# Designing an antibody against a CutA-like protein

The target is a CutA-like periplasmic cation tolerance protein from Fokinia, or possibly one domain of it.

Target sequence: MISIIYTTFQTTHDAKEIAMKILHEKLAFCVNLIPGAQSFYLSEGKMQNIEEVVLLIKTVEKCEDNLMKFISVHHPYDIPFIAKIASIPKDKCNDLYVNWLQTSEQHNFS

The site combines two helical stretches of the target, H13 to E25 and K69 to H74, with loop residues L27 and H75 to D78. The binder is an antibody Fv, numbered sequentially along each chain.

Starting heavy and light chains: VH: QVQLVQSGAEVKKPGSSVKVSCKASGGWSPDDVITISWVRQAPGQGLEWMGGIFVNLGTANYAQKFQGRVTITADESTSTAYMELSSLRSEDTAVYYCARDQPRGFIDVWGQGTTVTVSS VL: DIQMTQSPSSVSTSVGDRVTITCRASQDSYNALAWYQQKPGKAPKLLIYDADKLQSGVPSRFSGSGSGTDFTLTISTLQPEDFATYYCQQYLRKRYTFGGGTKVDIK

In silico complex, binder last:
């Protein structure tokens, strides 16, 4: 199973820092940073609008719990949203990527 | 084996600044993630985290108490981090440690410490 | 910043005794808590990380427990070399804070 974890950051520097640390700790095999998200929400009854960087973190099921803890500990927000948004069977992914992932699991995951 | 080697002891007057260096022996690998923290300890007192720098991106963050007085930088070409504390007071007399944080955030390698004495 | 309240501030004890030191965080810190030992004139030494994981080379008489806001360091059978000052440190959100320390002295 391939898992995709979603979270967001206010700055590209914070997003890059945690992405680099996630990969160094072998908690994921890929992190996509998508800048330019417009986030709208209500806080104390008032409309808020901020710009965020979206992270999509691709990992394997066995690393999910450790990855979620790592993000929770290092996330700069008081109340971040951190969620698994997809669970993808490997047979629902293209062969070349699955083959690369199998090699990565042997070398790049703890 | 990484070792952190700090610059020597300093005696400073109130109102001046001090800049302490912290060199990683053997250098920093470009494939590594490097976070350097600065922690001080006044005589007979506890440990106090001042701030740190994520060397790979050059981004520093500071404890609230030191915001505005401390500047933490790094030079990747020399594998050296620096901490500069301005507007020194006698209360700033302490041993200043640099330390390497694990990516998880705890500190596993400490420098030898640099004694800074602030006296009139 | 998260405040760490460490207790006791000192303890007088004997070789062979069980020593318990506590830290309380002002906010939920998950398991992001380390314990350090410091002897006079020396840099601190890591004992426990992630609340309950023993650092390599540290004797098994040291153990850590807790999560969230309440954390404990235990020395099961105190040895002569364990007379030192002990500090907890939380490492949540890249903004670290230390407890005030606990001095463990010979009775």

All structures and binding effects here are computed estimates, and only experiments could confirm them. Each step mutates the parent, meaning the best design so far, and is judged against it.

## CDR-L3 and the heavy-chain loops

Q: What does light-chain L92->I, in CDR-L3, do to the starting design?

A: Predicted binding is unchanged. Leucine and isoleucine both rest against target V73, and moving the branch point of this hydrophobic side chain seems to matter little. The starting design remains the parent.

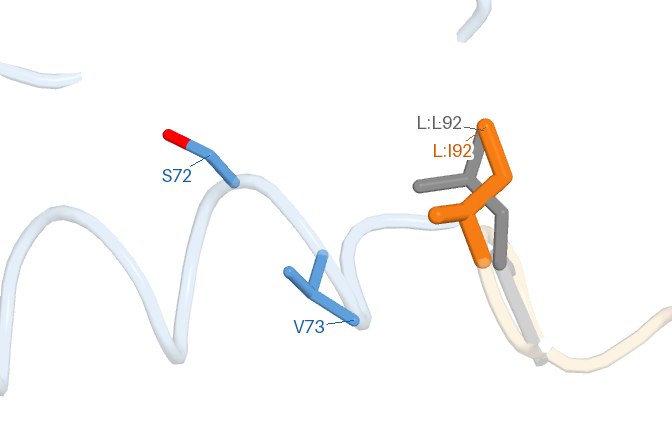
Light-chain L92->I beside target S72 and V73, with the old side chain gray, the new one orange and target residues blue. Here and below, any dashes link polar atoms that lie close in one sampled model; the discussion ignores those that don't recur across predictions.

Q: How does the antibody fare with heavy-chain V33->L in CDR-H1, together with P103->Y and R104->Q in CDR-H3?

A: The combination is predicted to be harmful. Heavy-chain L33 adds target K21 to valine's contacts with M20 and H24. Heavy-chain Y103 keeps target K21 and E25, reaches H24 and hydrogen-bonds to E25. However, heavy-chain Q104 only grazes target E25 and H74, losing the backbone hydrogen bond that arginine's position made with H74, and heavy-chain N56 leaves target M20.

The larger side chains may disturb how the loops sit, though no single mutation can be blamed. The parent stays.

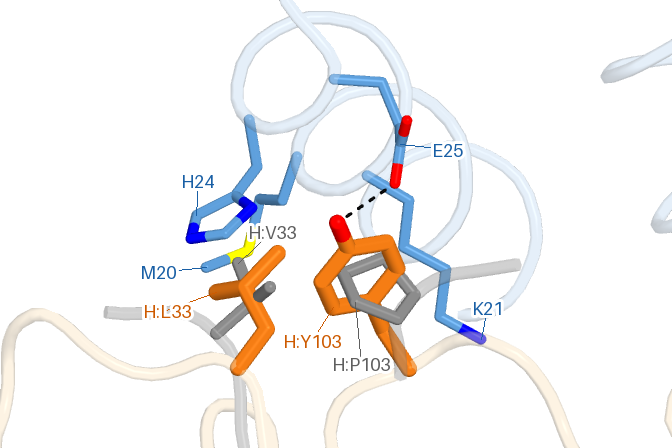
Heavy-chain P103->Y and V33->L with target M20, K21, H24 and E25.

Q: What about heavy-chain N56->P in CDR-H2, with light-chain L92->I and R93->K?

A: Predicted binding is improved, and this becomes the parent. Heavy-chain P56 lies against target M20, as asparagine did, and light-chain I92 still meets target V73. Light-chain K93 retains a backbone-to-backbone hydrogen bond with target V73 and a hydrogen bond to the Y77 backbone, but gives up arginine's P76 contact and D78 salt bridge. Elsewhere, heavy-chain R104 gains contact with target E25.

Proline may stiffen CDR-H2 while offering methionine a less polar neighbor. Light-chain L92->I made no difference alone, which points toward the other two mutations without separating them.

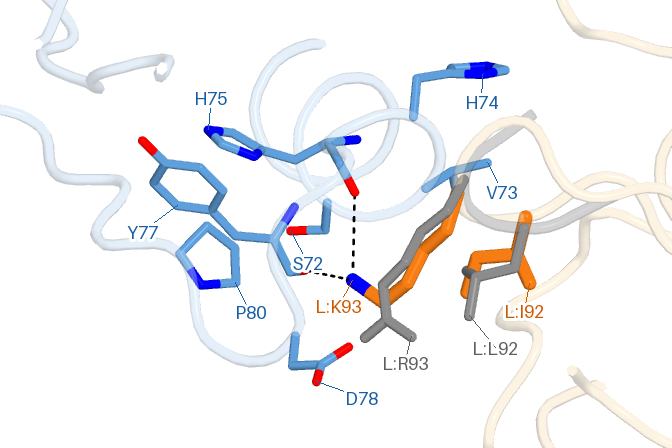
Light-chain R93->K and L92->I with target S72 to H75, Y77, D78 and P80.

## Around CDR-H1 and CDR-L1

Q: What follows from heavy-chain V33->S alone?

A: This mutation is expected to hurt, so it is dropped. In the parent, valine nestles against target M20, K21 and H24, whereas serine reaches only H24. A small polar group probably cannot replace the nonpolar surface that covers methionine and the hydrocarbon stem of lysine.

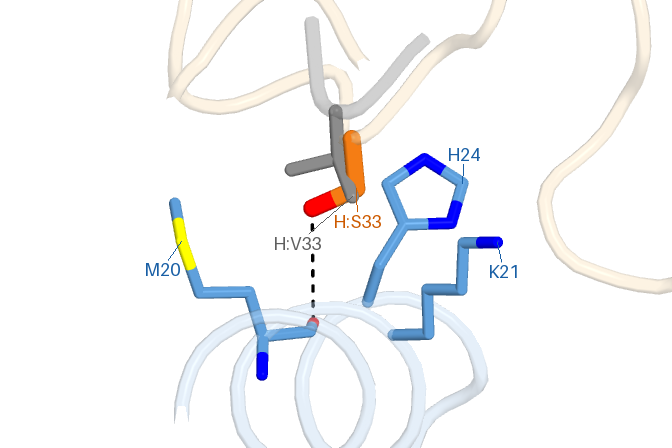
Heavy-chain V33->S with target M20, K21 and H24.

Q: What happens with light-chain N31->D, in CDR-L1?

A: The swap is predicted to be harmless, but brings no gain and is not kept. Asparagine already touches target K69, and aspartate adds a salt bridge to it. Charged groups must shed water to pair up, and that cost may cancel the attraction here.

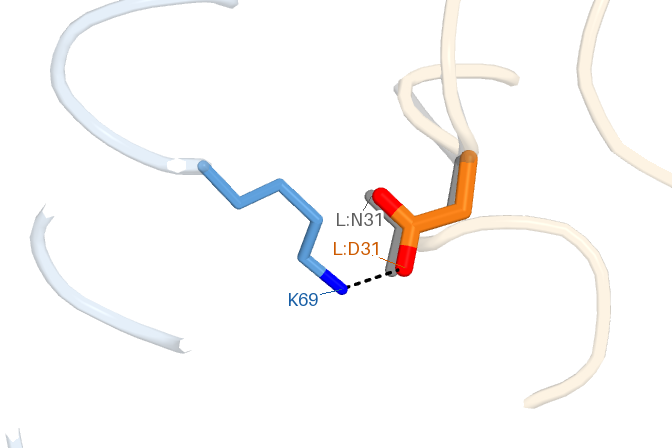
Light-chain N31->D beside target K69.

Q: Where do heavy-chain V33->P and R104->P, plus light-chain K93->R, leave the design?

A: Predicted binding is reduced, and the parent stands. Heavy-chain P33 keeps target K21 and H24 but loses M20. Heavy-chain P104 trades the E25 salt bridge and H74 backbone hydrogen bond for contact with target F70 and V73. Light-chain R93 holds the backbone bond to target V73, but not the one to Y77.

Nearby, heavy-chain P103 shifts from target H24 to F70, and light-chain K94 picks up target H74. Proline restricts the backbone and lacks an amide hydrogen, so a reshaped CDR-H3 is one plausible cause among several.

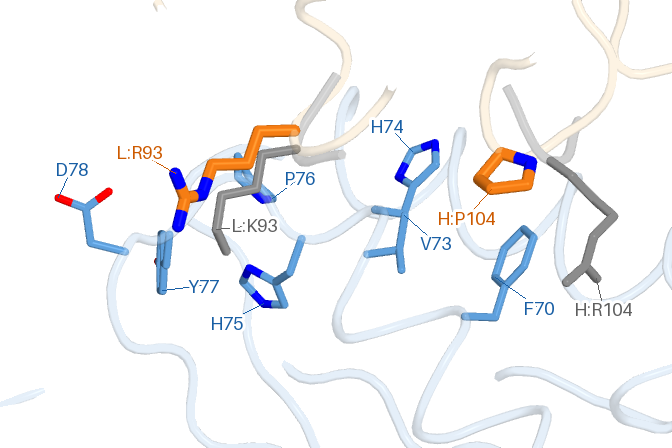
Light-chain K93->R and heavy-chain R104->P with target F70 and V73 to D78.

Q: How does heavy-chain V33->N compare with the parent?

A: Predicted binding is sharply reduced. Asparagine touches target M20 and H24 and even hydrogen-bonds to the M20 backbone, but it loses K21. Considering serine as well, the likely lesson is that this spot prefers a compact nonpolar group, and a hydrogen bond does not repay the burial of a polar one. Valine stays.

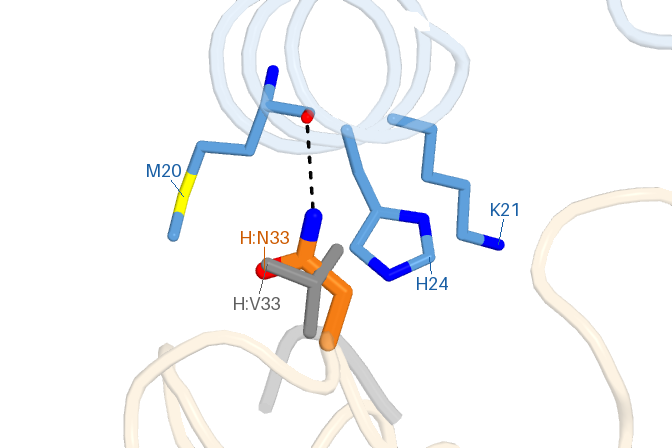
Heavy-chain V33->N with target M20, K21 and H24.

## CDR-H2 and the CDR3 loops

Q: What comes of combining heavy-chain F54->V in CDR-H2 with light-chain Y30->L in CDR-L1 and K94->H in CDR-L3?

A: The set is expected to hurt badly and is discarded. Heavy-chain F54 spans target E17, M20 and K21, while valine touches only E17. Light-chain L30 preserves tyrosine's contacts with target S72 and V73. Light-chain H94 exchanges lysine's salt bridges to target D14 and E17 for hydrogen bonds and contact with K21 and H74.

Elsewhere, heavy-chain T59 gains a hydrogen bond to target H13, light-chain K93 gains target P76 and a D78 salt bridge, and heavy-chain R104 loses its close fit against target E25. The missing ring and the lost charge pairs are both reasonable suspects.

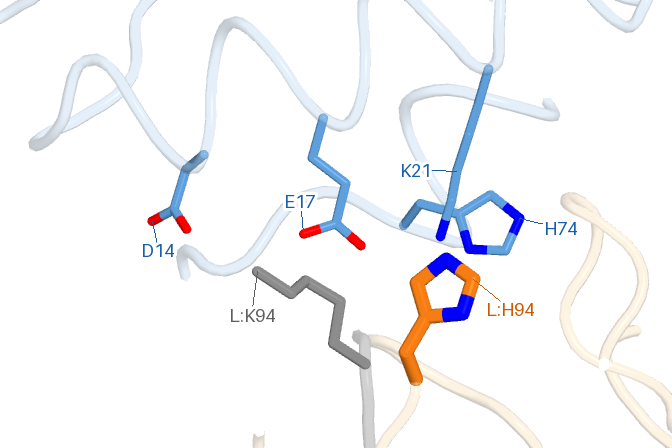
Light-chain K94->H with target D14, E17, K21 and H74.

Q: And heavy-chain F54->L by itself?

A: This is predicted to be very harmful, and phenylalanine stays. Like valine, leucine keeps target E17 but loses M20 and K21. A new contact between light-chain K94 and target E17 does not compensate. Since leucine is also hydrophobic, the position appears to need the reach and broad face of the phenyl ring. Losing that ring could also account for much of the previous step's result.

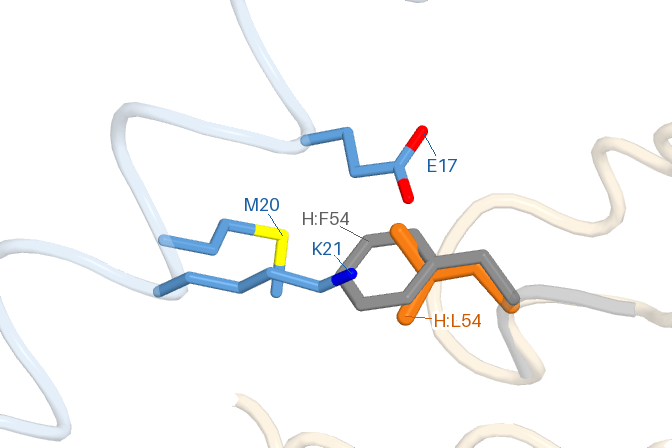
Heavy-chain F54->L with target E17, M20 and K21.

Q: What is the effect of light-chain Y91->P, in CDR-L3?

A: The mutation is predicted to be helpful, and it joins the parent. Tyrosine only brushes target V73 and H74, whereas the smaller proline settles against H74. Its ring may fit better and may also hold CDR-L3 in a suitable shape. Because it is the only mutation in this step, the gain can be assigned to it.

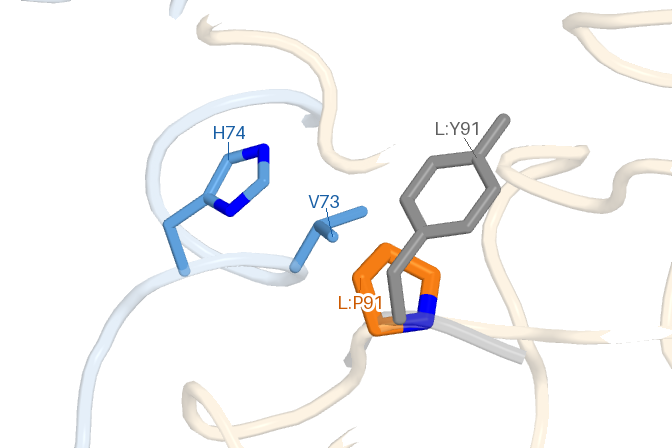
Light-chain Y91->P with target V73 and H74.

Q: Does heavy-chain R104->K make a difference?

A: Predicted binding is essentially unchanged, so arginine is retained. Lysine still lies along target E25 and adds contact with F70, but the salt bridge to E25 disappears. That bridge therefore seems dispensable, at least when a long, positive side chain remains and finds other contact.

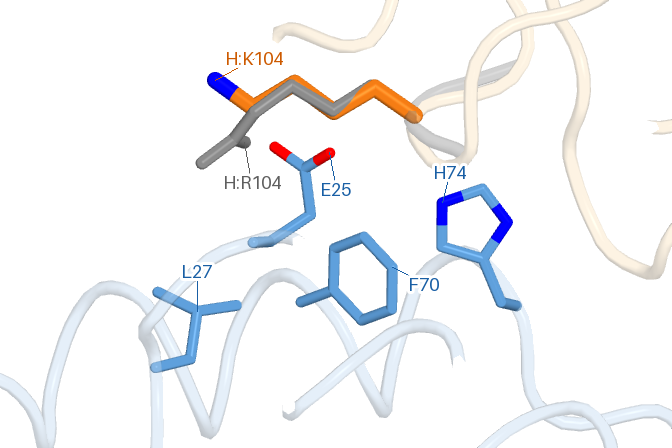
Heavy-chain R104->K with target E25, L27, F70 and H74.

Q: What results from heavy-chain F54->H with light-chain Y30->R and I92->K?

A: Predicted binding is greatly reduced, and the parent is kept. The variant cannot be placed reliably on the target, so its contacts are unknown. In the parent, heavy-chain F54 covers target E17, M20 and K21, light-chain Y30 meets target S72 and V73, and light-chain I92 also meets V73. Putting polar or charged groups at all these positions may weaken both nonpolar patches at once.

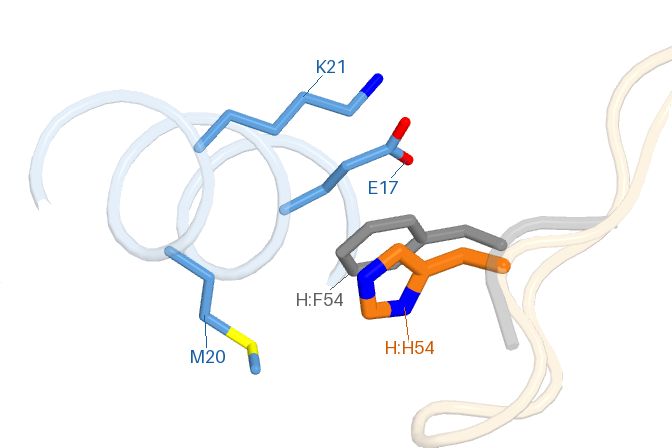
Heavy-chain F54->H, with the variant overlaid on the parent's pose, beside target E17, M20 and K21.

## The loops facing target H24 and V73

Q: How do heavy-chain V33->P and R104->P behave on this parent, with light-chain K93 left alone?

A: The pair is expected to hurt and is not carried forward. Heavy-chain V33 here touches target K21 and H24, and proline keeps only H24. Heavy-chain P104 again abandons target E25 for F70 and V73, while heavy-chain P103 again moves from H24 to F70. Light-chain K93 and K94 gain contact with target P76 and E17, respectively.

So the two prolines can lower predicted binding without light-chain K93->R, although their individual shares remain unknown.

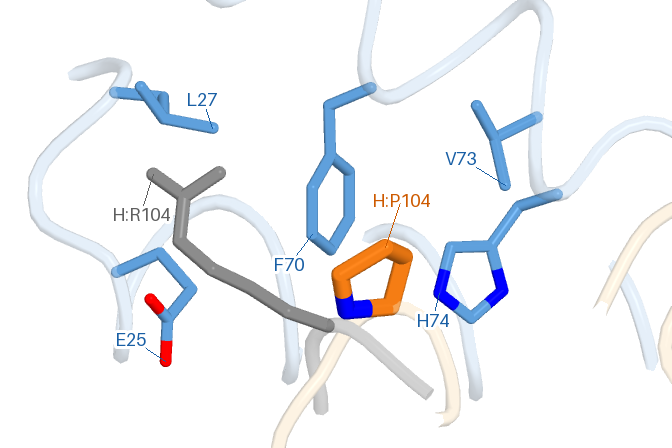
Heavy-chain R104->P with target E25, L27, F70, V73 and H74.

Q: What do heavy-chain T59->S in CDR-H2 and light-chain Y30->H do together?

A: They leave predicted binding about where it was, and neither is adopted. Heavy-chain S59 touches target H13 just as threonine does. Light-chain H30 keeps target V73 and exchanges S72 for K69. Both positions appear to tolerate similar side chains, unless opposing effects cancel.

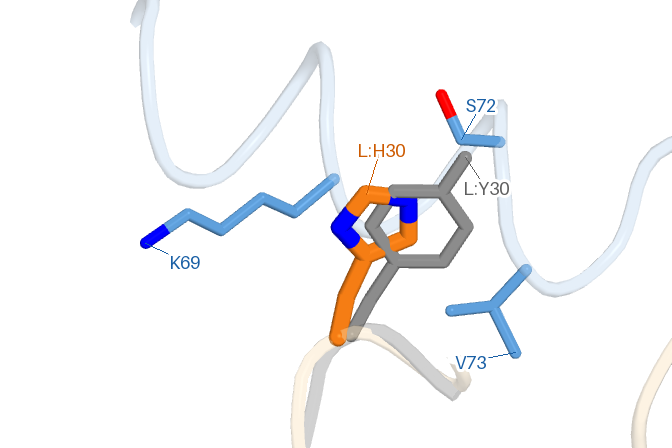
Light-chain Y30->H with target K69, S72 and V73.

Q: What happens with heavy-chain I107->M in CDR-H3 and light-chain I92->A?

A: Predicted binding is improved, and both are carried forward. Neither isoleucine nor methionine at heavy-chain 107 makes lasting contact with the target, and light-chain A92 only skims target V73, where isoleucine sat firmly. The contacts do not explain the gain. Better packing within the antibody or less crowding in CDR-L3 is possible, but neither mutation is tested alone.

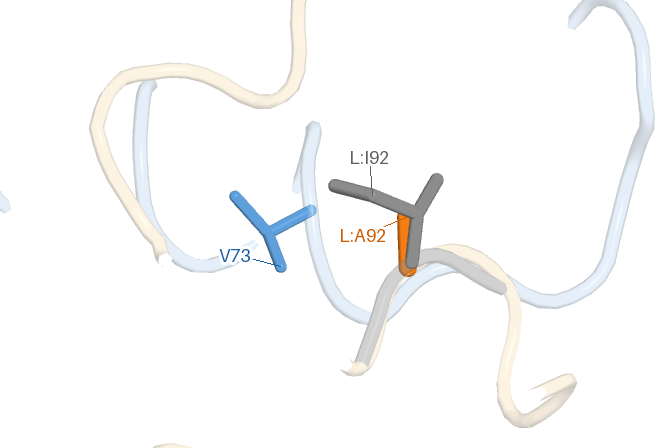
Light-chain I92->A beside target V73.

## What this target wants

That last variant is the best overall, with predicted binding greatly improved over the start and a confidently modelled interface. It carries heavy-chain N56->P and I107->M, and light-chain Y91->P, L92->A (by way of isoleucine) and R93->K.

Final heavy and light chains: VH: QVQLVQSGAEVKKPGSSVKVSCKASGGWSPDDVITISWVRQAPGQGLEWMGGIFVPLGTANYAQKFQGRVTITADESTSTAYMELSSLRSEDTAVYYCARDQPRGFMDVWGQGTTVTVSS VL: DIQMTQSPSSVSTSVGDRVTITCRASQDSYNALAWYQQKPGKAPKLLIYDADKLQSGVPSRFSGSGSGTDFTLTISTLQPEDFATYYCQQPAKKRYTFGGGTKVDIK

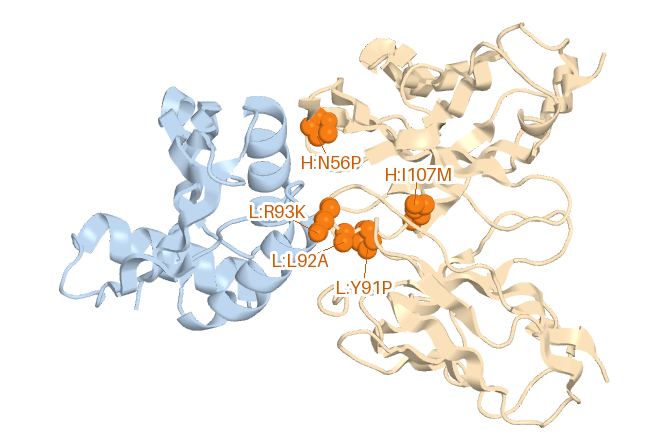
The whole final complex, with the target pale blue, the antibody pale orange and side chains that differ from the start as orange spheres.

The predictions favor nonpolar cover around target M20 and K21. The clearest preferences are a large aromatic ring at heavy-chain 54 and compact, hydrophobic valine at heavy-chain 33. Heavy-chain P56 and L57 surround the same patch, and heavy-chain P103 covers target K21, H24 and E25. At heavy-chain 104, either arginine or lysine serves beside target E25 and F70.

Around target V73 and H74, the predictions favor proline at light-chain 91 and accept a small side chain at 92. Light-chain Y30 and A32 lie against target V73, and light-chain K93 pairs with its backbone. Light-chain K94 bridges to target D14 and E17, though its contribution is never isolated.

The predictions argue against shrinking heavy-chain F54, making heavy-chain 33 polar, or placing prolines at heavy-chain 33 and 104 together. They also give little reason to add hydrogen bonds or salt bridges for their own sake, especially at the expense of a close nonpolar fit.